Mutations in a minibinder against a streptococcal helix-turn-helix protein

The target was a helix-turn-helix domain-containing protein from Streptococcus, possibly a single domain of it.

Target sequence: MQDNYTTKGKHLTIDSRRLIERWKKGKSNREIASLLGKDPQTIYTEIKRGTVRKCLGKGRFKEVYSADYAQQSYENNRKRSVKKSRL

Starting binder: MSPAIRAEARRVIEIFVEMAESLLEKVNSLRREVERSGSKEAARRYRAFSRILRKAVILANAFMERYERGEIDEEVLRRTLRSIEEIRRAVRAQ

Structure prediction before any mutation:
């Protein structure tokens, strides 16, 4: 049984990640989940995957969701999994 | 996908985004009204708009997945625009 078949509803397109980036500025994770039709847990996991610390200067930081970072992290993990399964 | 199809598909995605954002704001407004007043009319509309939002989101996800795979042609565009108009009519009927 393939994991990607059993987790078909957990895939997020790059456009969906761009929307998370847009909406994280003013919407709750539950609201974002509603807008993307995903379980809140799926959105929580995605936010953790894509959140980075951004330096604001003077030793201050904030956590920001980056769609590009999240997509790259996802693609890197997927390449490793696909490569292993082909062997 | 041709450049013309790709451009039109981007416009359709924007329509879905605007529609979903508007529906969510309406759902949130109705939820607050129900909480404030207990209005049965507001509760009925809250449930109706929630169902419409869910339908719009399902269609948007399917369309964005096709777009990512390069699987949008004129037939998919026409069908999707008809579905968007059906959603708009459902909103007006509430």
């Amino acid at each position: 049984m393939q994991d990607n078949y059993t987790t078909k509803g957990k895939h997020l397109t790059i456009d969906s990640r761009r929307l998370i980036e847009r909406w994280k500025k003013g919407k709750s994770n539950r609201e974002i989940a509603s807008l993307l039709g995903k379980d809140p847990q799926t959105i929580y996991t995605e936010i953790k995957r894509g959140t980075v610390r951004k330096c604001l200067g003077k030793g201050r930081f904030k956590e920001v969701y980056s769609a590009d970072y999240a997509q790259q992290s996802y693609e890197n993990n997927r390449k490793r999994s696909v490569k292993k399964s082909r062997l | 996908m041709s450049p013309a199809i790709r451009a039109e598909a981007r416009r359709v995605i924007e329509i879905f985004v605007e529609m979903a954002e508007s529906l969510l704001e309406k759902v949130n407004s109705l939820r607050r009204e129900v909480e404030r007043s207990g209005s049965k009319e507001a509760a009925r509309r809250y449930r109706a708009f929630s169902r419409i939002l869910r339908k719009a989101v399902i269609l948007a996800n399917a369309f964005m997945e096709r777009y990512e795979r390069g699987e949008i042609d004129e037939e998919v565009l026409r069908r999707t625009l008809r579905s968007i108009e059906e959603i708009r009519r459902a909103v007006r009927a509430q």

All structures and outcomes came from computational prediction, with no laboratory measurement.

The first trial put tyrosine in place of Arg10, which formed a salt bridge from the binder's first helix to the target's Asp15. Predicted affinity decreased relative to the parent, the best design so far. Tyrosine made no steady contact, and the lost charge pairing probably explained the decline.

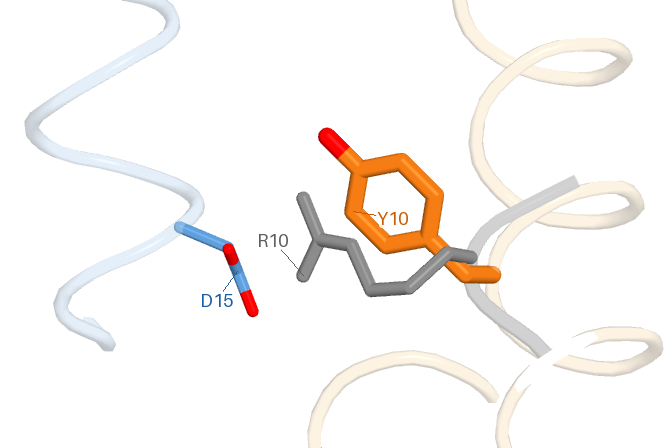
Tyrosine in place of Arg10 near the target's Asp15, with the old side chain gray, the new one orange and target residues blue. Each close-up shows one of several predicted models, with close polar atoms joined by dashes; the description keeps to bonds found in a majority of the models.

Isoleucine in place of Val17 altered a first-helix residue that rested on the target's Leu19. Modelled binding went down. Isoleucine kept that contact, so the contacts offered no explanation, although room for an extra carbon may have been limited.

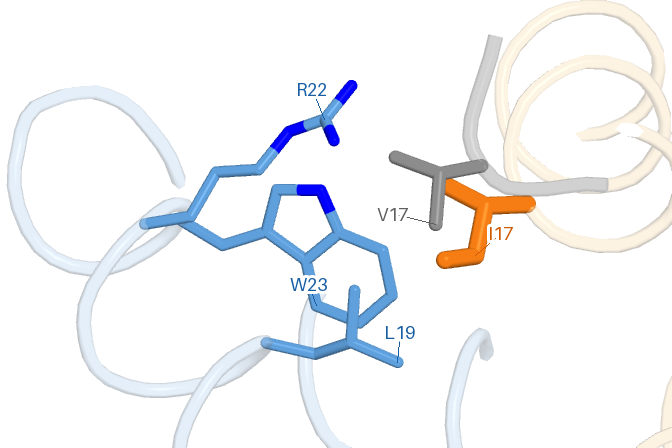
Isoleucine in place of Val17, beside the target's Leu19, Arg22 and Trp23.

Leu24, also in the first helix, packed against the target's Glu31 and Leu35. Isoleucine in its place yielded a far looser predicted binder, with no reliable binding orientation. Since the two residues are isomers, shape probably mattered: isoleucine branches closer to the backbone.

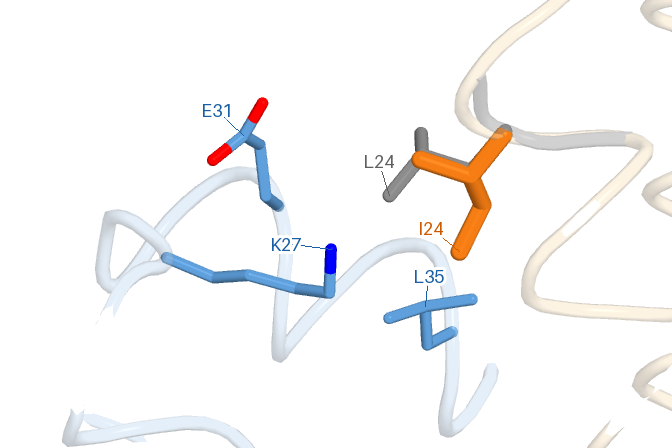
Isoleucine in place of Leu24, overlaid on the parent complex near the target's Lys27, Glu31 and Leu35.

The next trial combined tryptophan in place of Glu14, glutamine in place of Leu24, leucine in place of Asn61 and histidine in place of Met64. Glu14 had grazed the target's Arg22. From the second helix, Asn61 had hydrogen-bonded to the backbone of the target's Leu36, and Met64 had lain against its Asp15 and Leu19. The consequence for predicted complex formation was a large loss. The binder could not be placed with confidence. Two greasy contact residues had become polar and a hydrogen-bonding group was gone, but no single mutation could be blamed.

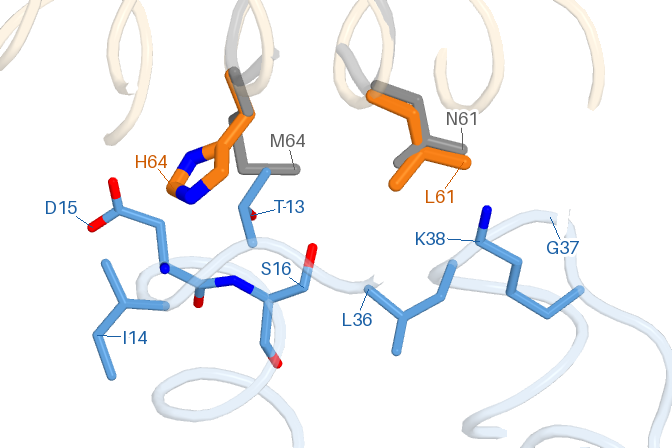
Histidine in place of Met64 and leucine in place of Asn61, overlaid on the parent complex near the target's Asp15 and Leu36.

Threonine in place of Met64 was then tried alone, at the contact with the target's Asp15 and Leu19. Predicted affinity fell sharply. Threonine made no lasting contact, the binder shifted, and its Arg10 lost the salt bridge. The short side chain probably could not reach the surface that methionine covered.

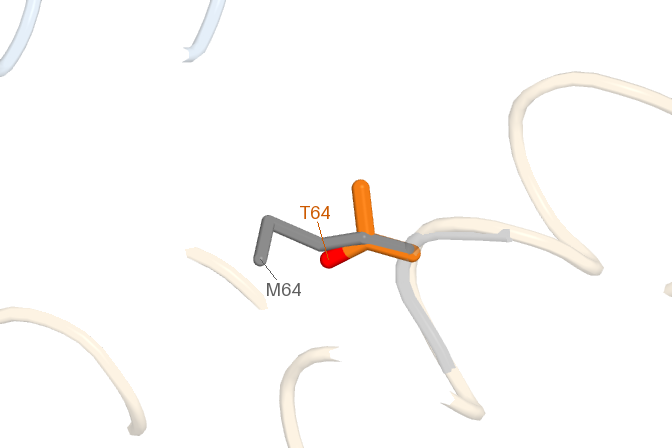
Threonine in place of Met64, with the parent overlaid on the variant's position and no target residue close enough to draw.

Another trial placed histidine at Arg10, aspartate at Glu21, glutamine at Leu24 and phenylalanine at Asn28, all in the first helix. Glu21 had formed a salt bridge with the target's Arg22, and both packed on and hydrogen-bonded to its Trp23. Asn28 had hydrogen-bonded to the target's Glu31, while Arg10 and Leu24 had met its Asp15 and its Glu31 and Leu35, respectively. Computed binding dropped steeply, and no dependable arrangement emerged. Disturbing so many contacts together obscured the individual costs.

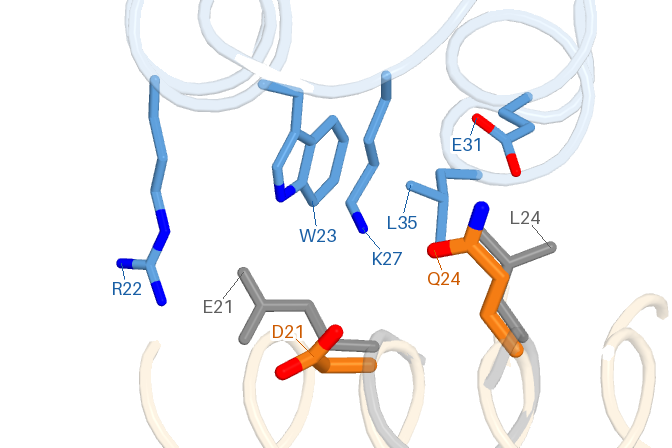
Aspartate in place of Glu21 and glutamine in place of Leu24, overlaid on the parent complex near the target's Arg22, Trp23 and Leu35.

Tyr67, in the second helix, only brushed the target's Asp15. Glutamate in its place gave a much weaker predicted binder. The new carboxylate lay close to that of Asp15, suggesting repulsion between like charges.

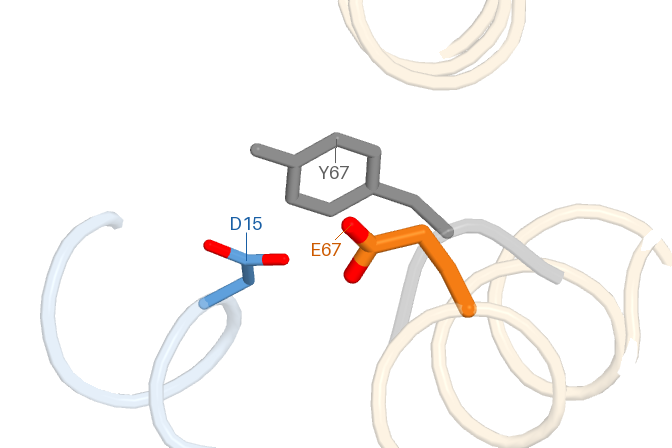
Glutamate in place of Tyr67, beside the target's Asp15.

Glutamate in place of Arg6, alanine in place of Val17, arginine in place of Ala20 and isoleucine in place of Val27 came together in the first helix. Arg6 and Val27 had no steady target contact, Val17 lay on the target's Leu19, and Ala20 skimmed its Leu35. Predicted complex formation suffered greatly, leaving the orientation uncertain. A long, charged arginine might have crowded Leu35, but this was not tested separately.

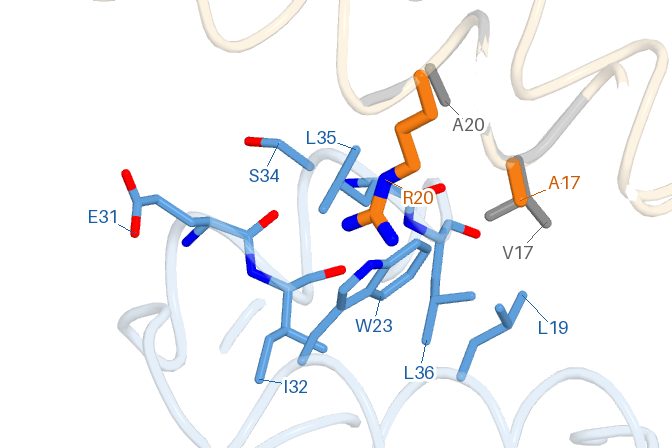
Alanine in place of Val17 and arginine in place of Ala20, overlaid on the parent complex near the target's Leu19, Trp23 and Leu35.

The following trial put lysine in place of Arg10, asparagine in place of Glu14, methionine in place of Leu24 and aspartate in place of Glu68. The first three had met the target around Asp15, Arg22 and Leu35, respectively. Glu68, in the second helix, had hydrogen-bonded to the target's His11 and packed on its Thr13. Predicted affinity decreased greatly, without a trustworthy model of the complex. These mutations were chemically mild, so precise length and shape may have mattered.

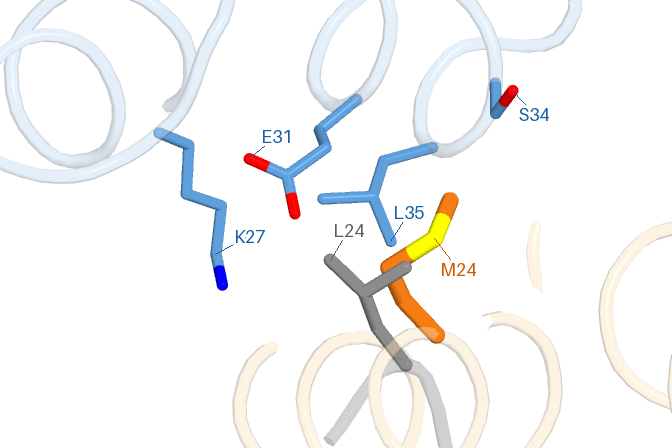
Methionine in place of Leu24, near the target's Lys27, Glu31, Ser34 and Leu35.

Serine in place of Asn28 changed the binder's hydrogen-bond partner for the target's Glu31. Modelled binding stayed about level, and the parent was retained. Serine made no steady contact, suggesting that the bond had contributed little, as is common where water competes.

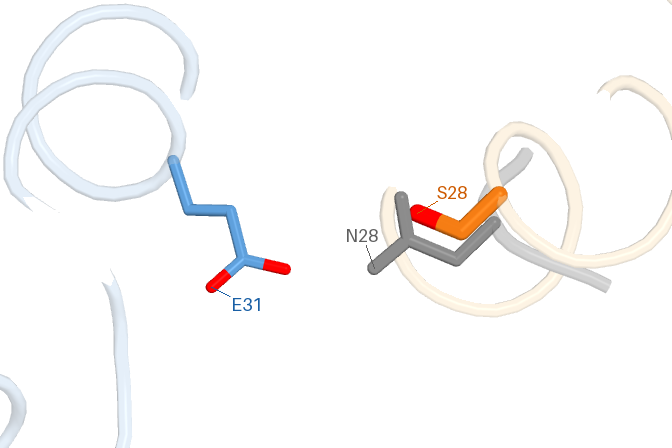
Serine in place of Asn28, near the target's Glu31.

Methionine in place of Val17, the residue against the target's Leu19, yielded a looser predicted binder. It touched both Leu19 and Trp23 of the target, but the binder's Met64 lost its packing on Leu19. The longer side chain apparently gained one contact at a neighbor's expense.

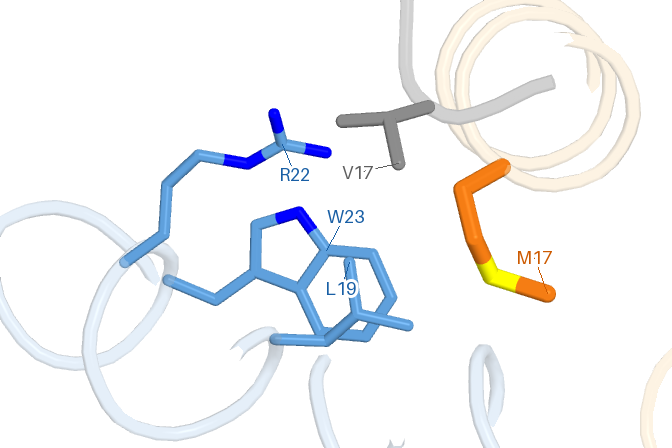
Methionine in place of Val17, beside the target's Leu19, Arg22 and Trp23.

Valine in place of Leu24 shortened the side chain facing the target's Glu31 and Leu35. The predicted result was a large loss in complex formation, and the binder's placement was doubtful. Like isoleucine, valine branches near the backbone and probably could not reproduce leucine's fit.

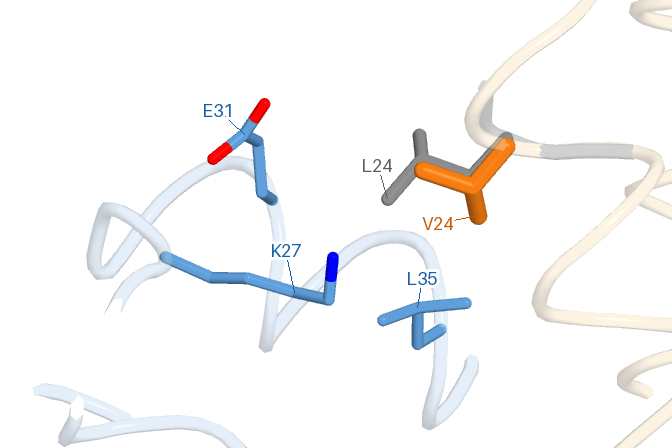
Valine in place of Leu24, overlaid on the parent complex near the target's Lys27, Glu31 and Leu35.

With leucine in place of Met64, which covered the target's Asp15 and Leu19, predicted affinity decreased. Leucine only grazed the target's Asp15 and Ser16, although the binder's Val17 gained packing on the target's Arg22. As with threonine, methionine's flexible reach seemed hard to replace.

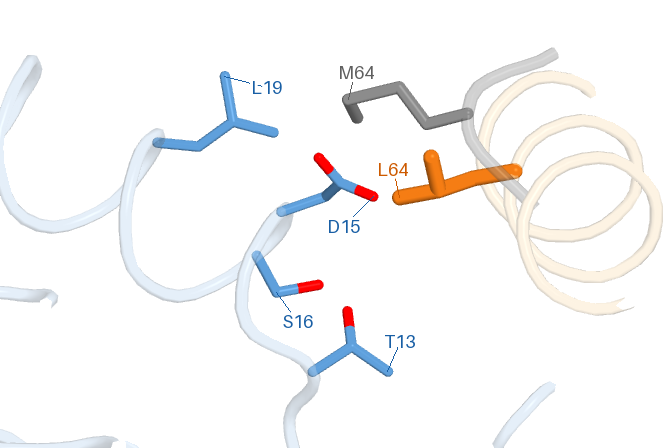
Leucine in place of Met64, beside the target's Thr13, Asp15, Ser16 and Leu19.

Alanine in place of Val17 was next tried alone, opposite the target's Leu19. Modelled binding went up, and this variant became the parent. Alanine only lightly touched the target's Leu19, Arg22 and Trp23, but the binder's Ile13 and Tyr67 now packed on the target's Asp15, even as Arg10 neared the like-charged target Arg18. A small residue probably let the surfaces settle together, consistent with the declines for isoleucine and methionine.

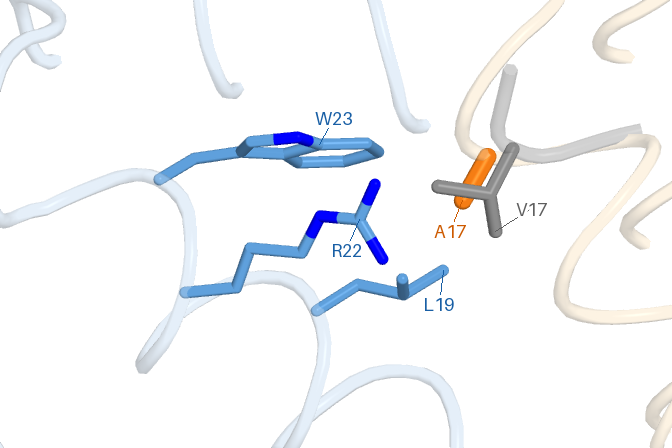
Alanine in place of Val17, beside the target's Leu19, Arg22 and Trp23.

In this parent, Glu68 packed on the target's Thr13. Leucine in its place produced a far looser predicted binder. Leucine scarcely reached Thr13, and the binder's Ile13 lost its contact with the target's Asp15. This polar target loop probably suited glutamate better than a branched hydrocarbon.

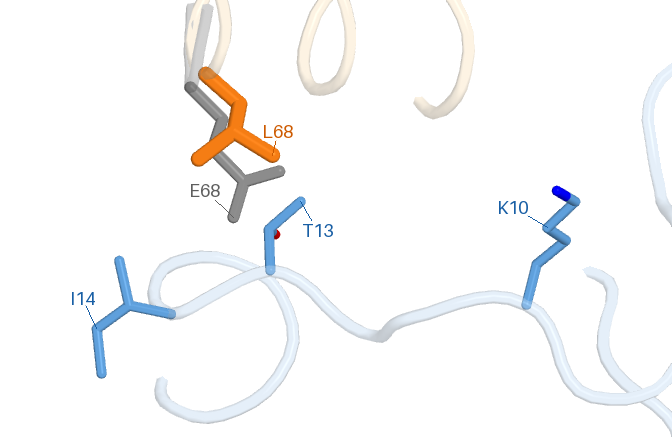
Leucine in place of Glu68, near the target's Lys10, Thr13 and Ile14.

A further trial combined leucine in place of Arg6, alanine in place of Val57, lysine in place of Tyr67 and alanine in place of Val91. From the second helix, Val57 had packed on the target's Leu35 and Leu36, and Tyr67 on its Asp15. Arg6 and the third helix's Val91 had no steady target contact. Predicted complex formation showed a gain, and all four mutations were carried forward.

Lys67 packed on the target's Asp15 and formed a salt bridge with it, while the binder's Arg10 lost both its own bridge and its proximity to the target's Arg18. Ala57 still touched the target's Leu36, and positions 6 and 91 remained out of contact. The binder's Leu24, Leu53 and Glu65 gained packing on the target's Lys27, Ser34 and His11, respectively. Charge pairing at position 67 fitted the earlier glutamate result, and a smaller residue 57 may have eased the approach, but neither effect was isolated.

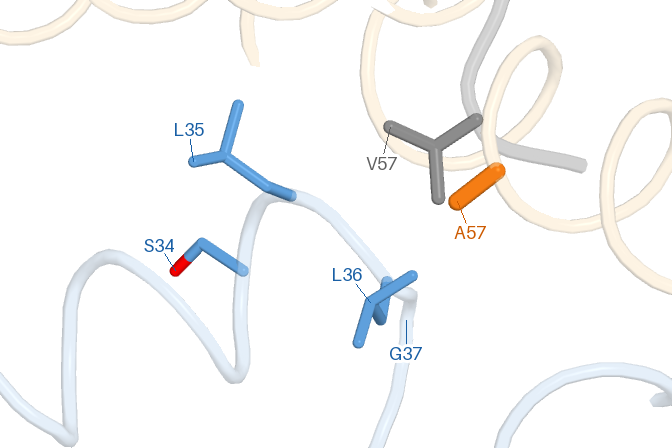
Alanine in place of Val57, beside the target's Ser34, Leu35, Leu36 and Gly37.

Tryptophan in place of both Glu14 and Glu21 was combined with phenylalanine in place of Ala57 and glutamate in place of Asn61. In the parent, both glutamates paired with the target's Arg22, Glu21 also engaged its Trp23, and Ala57 and Asn61 met its Leu36. Predicted affinity fell greatly, with no credible orientation. Lost salt bridges and added aromatic bulk were both plausible causes.

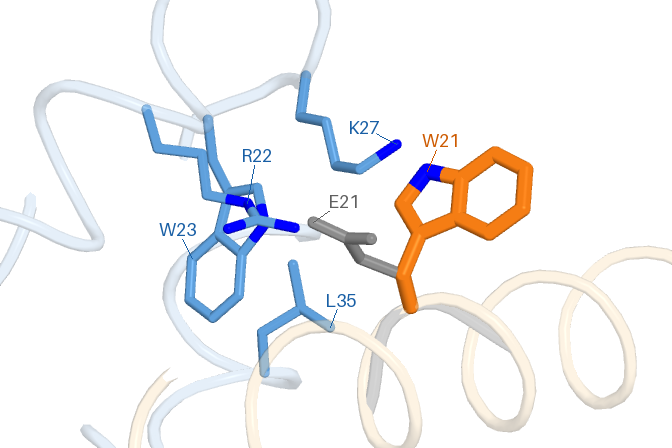
Tryptophan in place of Glu21, overlaid on the parent complex near the target's Arg22, Trp23, Lys27 and Leu35.

Another trial put asparagine in place of Glu14, leucine in place of Ala17, proline in place of Glu21 and isoleucine in place of Asn61. It thus altered both partners of the target's Arg22, the light contact with its Leu19 and the bond to its Leu36 backbone. Computed binding went far down. Leu17 packed on the target's Arg18, Leu19 and Arg22 and made a backbone hydrogen bond with Arg22, while Pro21 rested on Arg22 and Ile61 on Leu36. However, Asn14 made no steady contact, and the binder shifted, losing the contacts of its Asn28, Leu53 and Ala57. The new packing apparently could not replace the salt bridges, and proline may have distorted the helix.

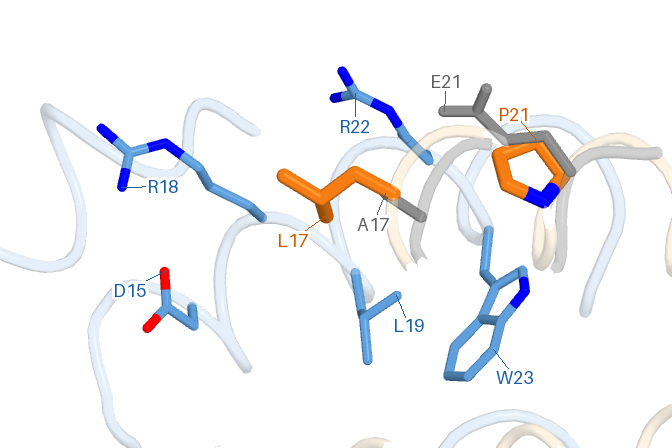
Leucine in place of Ala17 and proline in place of Glu21 near the target's Leu19, Arg22 and Trp23, with the parent overlaid on the variant's position.

The best design carried Leu6, Ala17, Ala57, Lys67 and Ala91. It was predicted to bind far better than the starting binder, with a confidently modelled interface.

Final binder: MSPAILAEARRVIEIFAEMAESLLEKVNSLRREVERSGSKEAARRYRAFSRILRKAAILANAFMERKERGEIDEEVLRRTLRSIEEIRRAARAQ

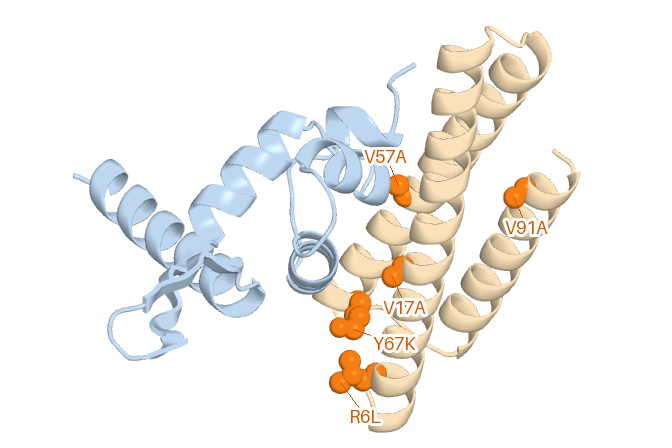
The final complex, with the target pale blue, the binder pale orange and side chains that differ from the start as orange spheres.

The predictions favored a binder with leucine at position 24 against the target's Glu31 and Leu35, methionine at 64 across its Asp15 and Leu19, and glutamate at 68 by its His11 and Thr13. They also favored a small residue at 17 and a positive charge near the target's Asp15, supplied first by Arg10 and later by Lys67. On the binder, Glu14 and Glu21 facing the target's Arg22, and Ala57 and Asn61 at its Leu36, appeared worth keeping, although they were changed only in groups, whereas Asn28 tolerated serine. The models argued against added bulk at 17, isoleucine or valine at 24, shorter side chains at 64, leucine at 68 and a negative charge facing the target's Asp15.